# Shaping a minibinder around a loop tyrosine

A tyrosine stood out on a loop of the target, bacterial asparagine synthetase B, and the starting 69-residue minibinder gathered side chains around its ring. A tryptophan and a scattering of charged residues shared the site, which the binder met mostly through its fourth helix. All structures and binding effects here were computed, and none was tested by experiment.

Target sequence: MRQLIVLMFIAVASFSVQAQKFKGLDVSPLDKIQFPSDHGEAKTLLHVLYSRPQLKARELTKLAPHGKIWRTGANEAVEITFNVPMYLGETAIPVGSYSLFTIPGESEWTVIINKATNIWGAYNYSANKDVVRMQVPVVQTDQSLEAFSIAIEAIEEEIHLHIGWDTVRISVPFRK

Starting binder: MDFDRMSADELVRYIYRRFPDLGIPEREAREVLEDEDARADVADALRLDGDYEAKQDVHDILGWELRDR

That tyrosine was the target's Tyr123. Each variant carried mutations in the binder and was made from the template, meaning the best design so far.

## 1. Glu53 to Asp, Asp60 to Ala, Trp64 to Tyr, Arg67 to Glu

On helix 4, Glu53 and Asp60 had formed salt bridges with target Lys56 and Arg71, respectively. Trp64 had rested against target Pro65 and Lys68, and Arg67 had hydrogen-bonded to the target backbone.

The predicted effect was strongly unfavorable for binding. No reliable complex emerged, and the blame could not be pinned on any one mutation.

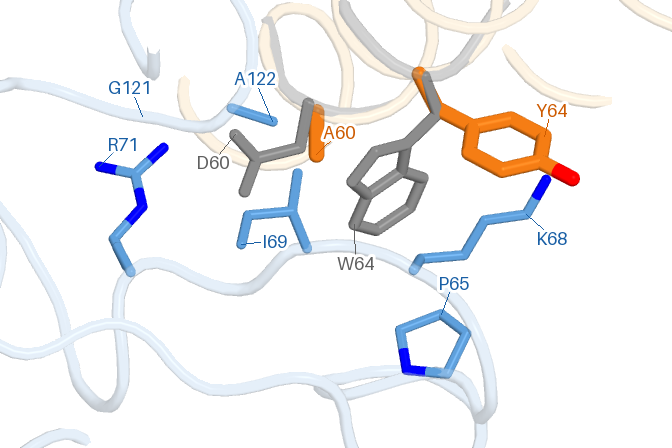
Trp64 to Tyr and Asp60 to Ala, overlaid on the template's pose, with old side chains in gray, new ones in orange and target residues, including Pro65, Lys68 and Arg71, in blue. In every panel, a dashed line is a polar contact in that particular model; only those that persist from model to model count as bonds in the text.

## 2. Arg67 to Phe

Arg67 had lain against target Tyr125 and hydrogen-bonded to the target backbone there and at Ala122. All told, the Phe variant was predicted to bind far more weakly. Its placement was uncertain, but a rigid ring may have fitted poorly where a flexible chain had been.

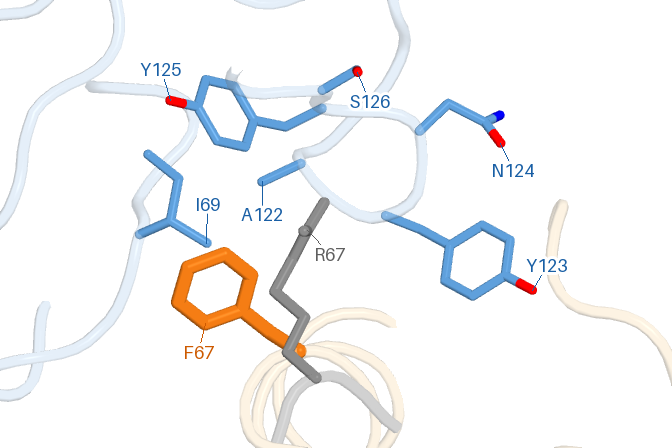
Arg67 to Phe, with target Ile69, Ala122 and Tyr125.

## 3. Arg13 to Glu, Pro25 to Ser, Glu53 to Ser, Trp64 to Asn

Arg13, on helix 1, had made no lasting contact. Pro25 had touched target Tyr123, Glu53 had paired with target Lys56, and Trp64 had covered target Pro65, Lys68 and Ala122.

With these mutations introduced, predicted affinity fell sharply, and no convincing binding mode remained. Losing the broad tryptophan ring was one possible cause among several.

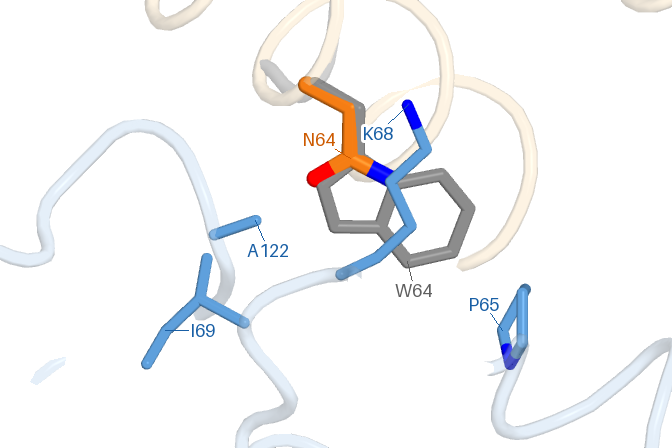
Trp64 to Asn, overlaid on the template's pose beside target Pro65, Lys68 and Ala122.

## 4. Lys55 to Met

Lys55, on helix 4, had leaned on target Trp120. Built from the template, the Met variant was predicted to be neither appreciably stronger nor weaker, and it was not kept. Methionine met the same ring, suggesting that this contact relied on the carbon chain more than the charge.

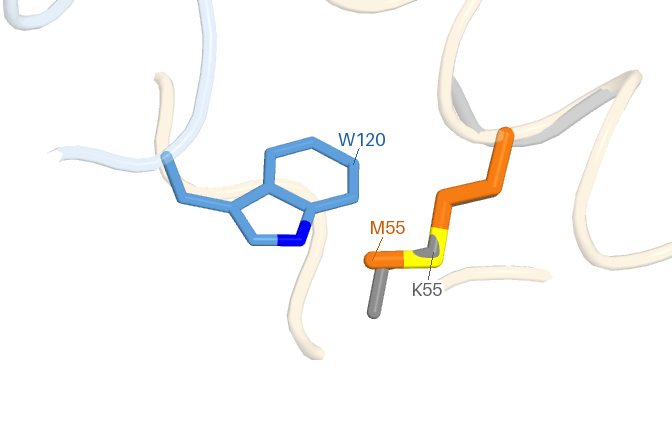
Lys55 to Met, with target Trp120.

## 5. Pro25 to Ile

Pro25 had sat in a binder loop against target Tyr123. The computed effect of isoleucine was highly unfavorable for binding. The variant found no dependable position on the target, perhaps because proline's constrained backbone had helped shape the loop.

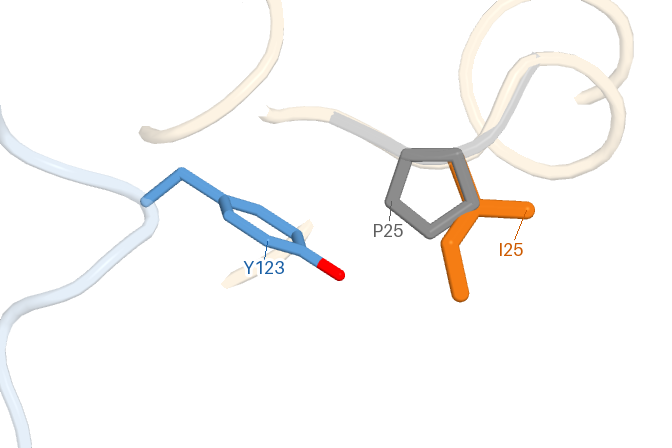
Pro25 to Ile, overlaid on the template's pose beside target Tyr123.

## 6. Pro25 to Ser, Glu28 to Ala, Gln56 to Glu, His59 to Tyr

Pro25, Glu28 and His59 had all touched target Tyr123, while Gln56 had hydrogen-bonded to target Arg71 and the backbone of target Asn75.

Altogether, this variant was expected to bind much more weakly. The complex was too uncertain to interpret, though disturbing so much around the target's tyrosine may have contributed.

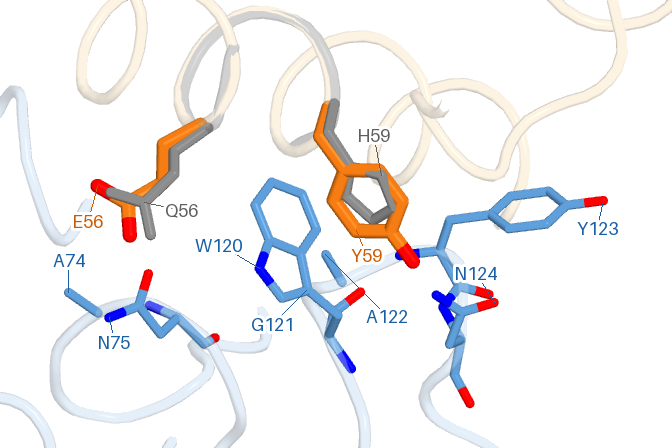
His59 to Tyr and Gln56 to Glu, overlaid on the template's pose near target Asn75, Trp120 and Tyr123.

## 7. Tyr52 to Ser, Glu53 to Gln, Gln56 to Asn, Arg67 to Asp

Along helix 4, Tyr52 had contacted target Val27 and Asn75. Glu53, Gln56 and Arg67 had reached target Lys56, Arg71 and Tyr125, respectively. With these mutations in place, predicted affinity held roughly steady, and the template stayed.

Ser52 hydrogen-bonded to target Asp26, and Asn56 to target Arg71 and Asn75. Gln53 gave up the salt bridge and lay against target Arg58, while Asp67 made no stable contact. Gains and losses may have cancelled.

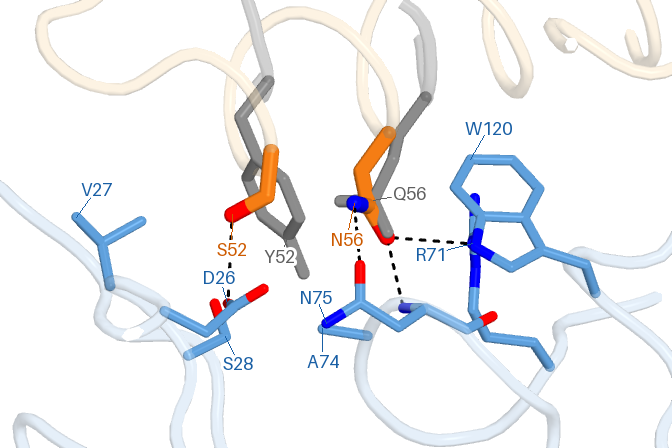
Gln56 to Asn and Tyr52 to Ser, with target Asp26, Arg71 and Asn75.

## 8. Pro25 to Asn, His59 to Val, Asp60 to Met, Asp68 to Gln

Pro25 and His59 had touched target Tyr123, and Asp60 and Asp68 had formed salt bridges with target Arg71 and Lys68. Compared with the template, this variant was the far weaker binder in the prediction. It lacked a trustworthy pose. Removing complementary charges was a plausible cause, but could not be separated from the other changes.

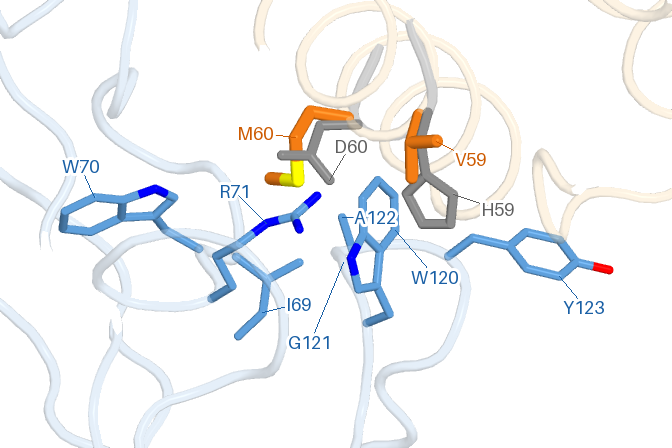
His59 to Val and Asp60 to Met, overlaid on the template's pose near target Arg71, Trp120 and Tyr123.

## 9. Arg67 to Gln

Arg67 had held the target backbone at Ala122 and Tyr125. The modeled effect of glutamine was unfavorable for binding.

Gln67 turned to target Ile69 instead, and binder His59 lost its contacts with target Trp120 and Gly121. The interactions gained apparently did not repay the looser grip on that loop.

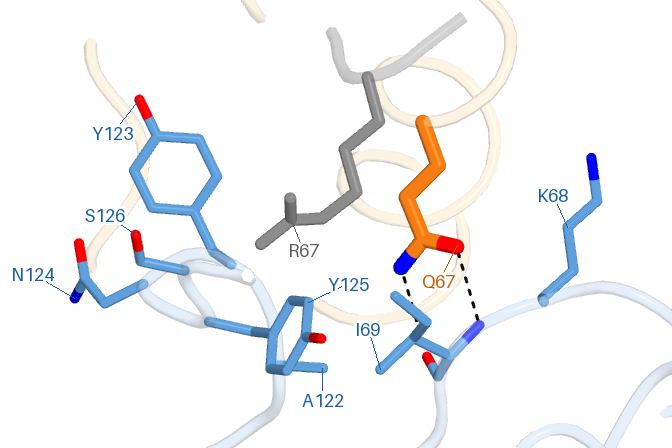
Arg67 to Gln, with target Ile69, Ala122 and Tyr125.

## 10. Leu66 to Asn

Leu66, late in helix 4, had pressed against target Tyr123. All told, the Asn variant was predicted to bind far more weakly. No clear arrangement emerged, and a small polar amide was probably a poor substitute for leucine's greasy surface beside the ring.

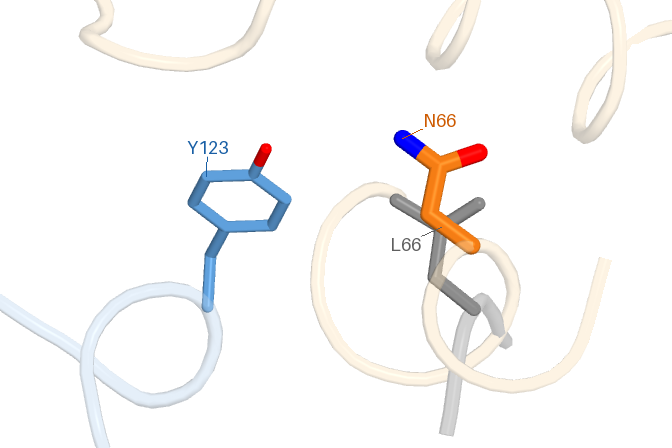
Leu66 to Asn, overlaid on the template's pose beside target Tyr123.

## 11. Tyr52 to Lys

Tyr52 had rested on target Val27 and hydrogen-bonded to target Asn75. With lysine introduced, predicted affinity rose, and this variant became the template.

Lys52 preserved those interactions and added a salt bridge with target Asp26. That likely explained the gain: lysine offered both a carbon chain for packing and a positive tip for the acid.

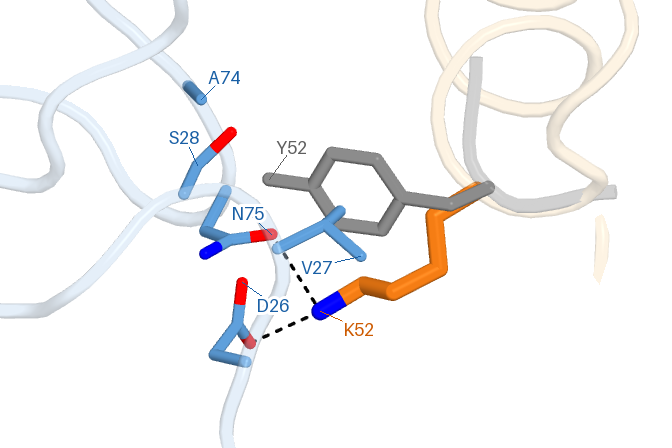
Tyr52 to Lys, with target Asp26, Val27 and Asn75.

## 12. Glu28 to Tyr

Glu28, on helix 2, had touched and hydrogen-bonded to target Tyr123. Built from the new template, the Tyr variant was predicted to be much the weaker binder. It could not be placed reliably, possibly because a bulky ring could not reproduce the carboxylate's hydrogen bond.

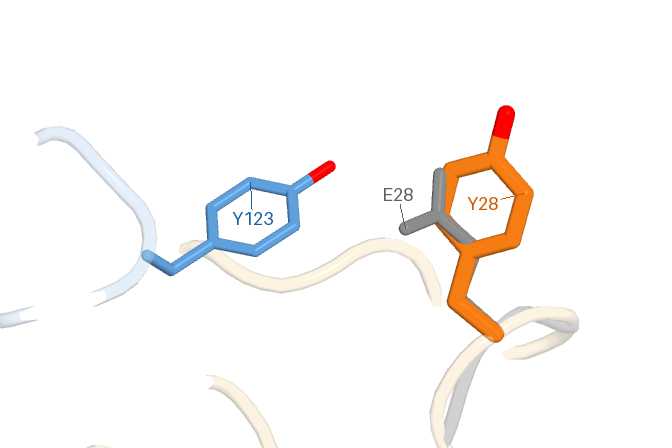
Glu28 to Tyr, overlaid on the template's pose beside target Tyr123.

## 13. Glu53 to Lys

Glu53 had paired with target Lys56. The predicted effect of reversing its charge was severely unfavorable for binding. There was no dependable complex to inspect, but repulsion from target Lys56 and Arg58 seemed likely, since neutral glutamine had been tolerated among variant 7's mutations.

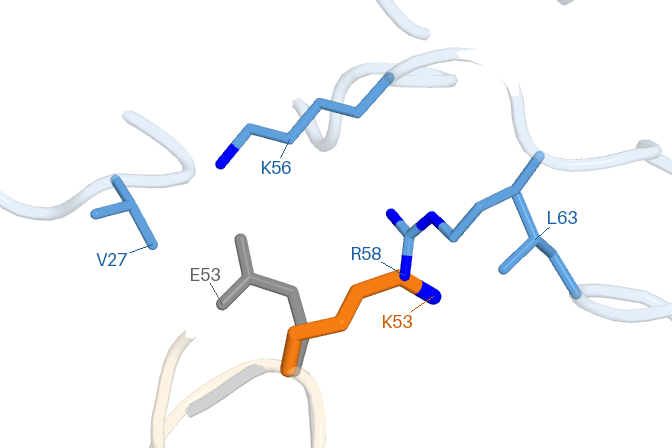
Glu53 to Lys, overlaid on the template's pose near target Lys56 and Arg58.

## 14. Gln56 to Asn

Gln56 had nestled among target Arg71, Ala74 and Trp120, hydrogen-bonding to that arginine and the backbone of target Asn75. Overall, the Asn variant was predicted to bind more strongly, and Asn56 joined Lys52 in the template.

Asn56 kept those hydrogen bonds, reached the side chain of target Asn75, and bonded to target Arg71 through its own backbone too. Binder Asp57 gained a salt bridge with target Arg58, although some hydrogen bonds elsewhere disappeared. The shorter amide seemed to fit this polar patch more closely.

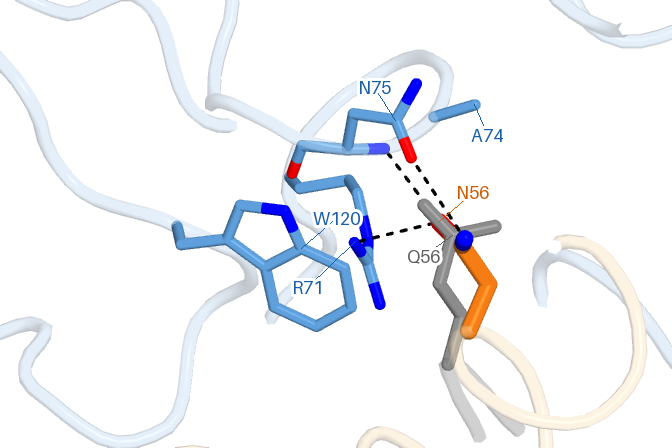
Gln56 to Asn, with target Arg71, Ala74, Asn75 and Trp120.

## 15. Leu48 to Tyr, Asp57 to Leu, Gly63 to Val, Arg67 to Ala

Leu48, on helix 3, had only grazed target Arg58, with which Asp57 had paired. Gly63 had made no persistent contact, and Arg67 had bonded to the target backbone around Tyr123. With these mutations introduced, computed affinity rose, and all were carried forward.

Leu57 met target Leu63, and Val63 settled against target Ala122 and Tyr123. Neither Tyr48 nor Ala67 engaged the target consistently. New hydrophobic packing may have outweighed the lost polar contacts, but no single mutation could take the credit.

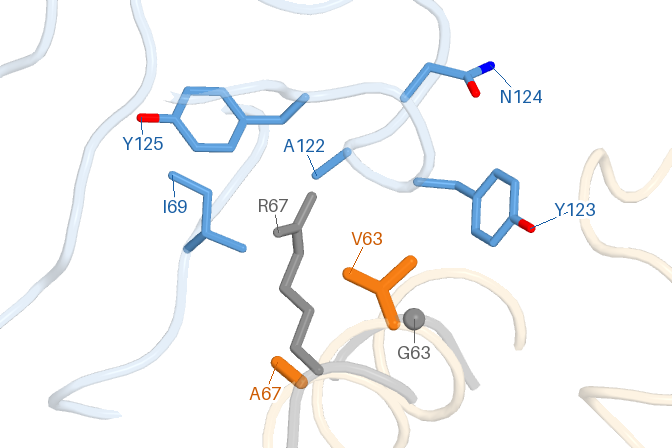
Arg67 to Ala and Gly63 to Val, with target Ala122, Tyr123 and Tyr125.

## 16. Asp68 to His

Asp68, near the binder's end, had formed a salt bridge with the target's Lys68. Made from the updated template, the His variant was the far weaker binder by prediction. Its pose was unresolved, and a mostly neutral histidine presumably could not maintain the charge pair.

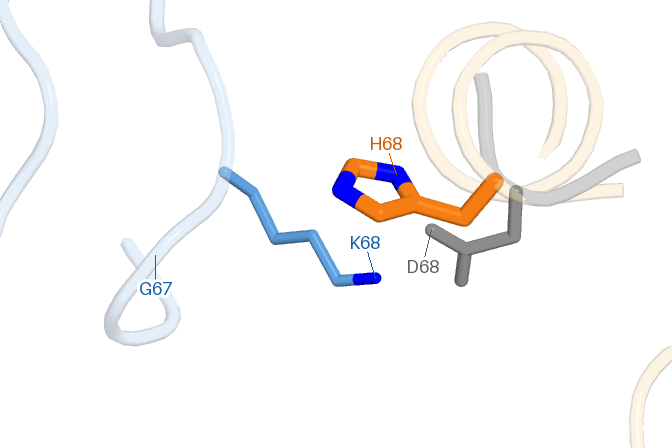
Asp68 to His, overlaid on the template's pose beside target Gly67 and Lys68.

## What the target wanted

The best design was variant 15, predicted to bind far better than the start. It carried Leu48 to Tyr, Tyr52 to Lys, Gln56 to Asn, Asp57 to Leu, Gly63 to Val and Arg67 to Ala.

Final binder: MDFDRMSADELVRYIYRRFPDLGIPEREAREVLEDEDARADVADALRYDGDKEAKNLVHDILVWELADR

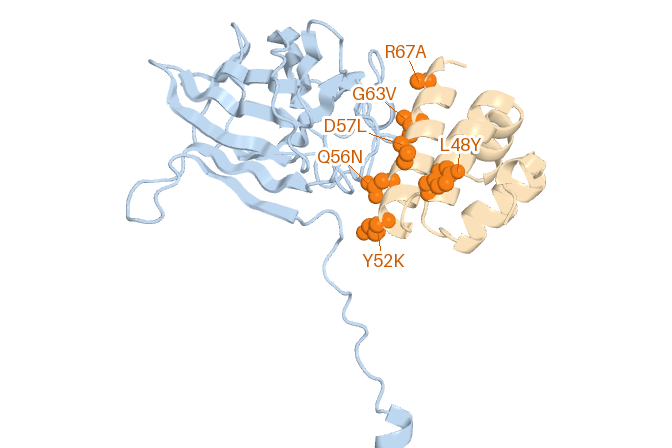
The whole final complex, with the target in pale blue, the binder in pale orange and side chains that differ from the start as orange spheres.

The predictions favored a snug collar around target Tyr123. The binder supplied nonpolar surface from Ile24, Pro25, Val63 and Leu66, and hydrogen bonds from Glu28 and His59. Elsewhere, they favored a short amide at binder position 56 for target Arg71 and Asn75, and accepted either lysine or methionine at 55 against target Trp120.

They also favored matched charges: lysine at binder position 52 for target Asp26, and acids at 53, 60 and 68 for target Lys56, Arg71 and Lys68. Support for binder Leu57, His59, Asp60, Val63 and the broad ring of Trp64 was less direct, because those positions changed only in groups.

The predictions argued against a positive charge at binder position 53, isoleucine at 25, tyrosine at 28, a small polar residue at 66 and histidine at 68. Binder Arg67 depended on context: phenylalanine or glutamine alone lowered predicted affinity, whereas alanine was accommodated alongside new hydrophobic contacts.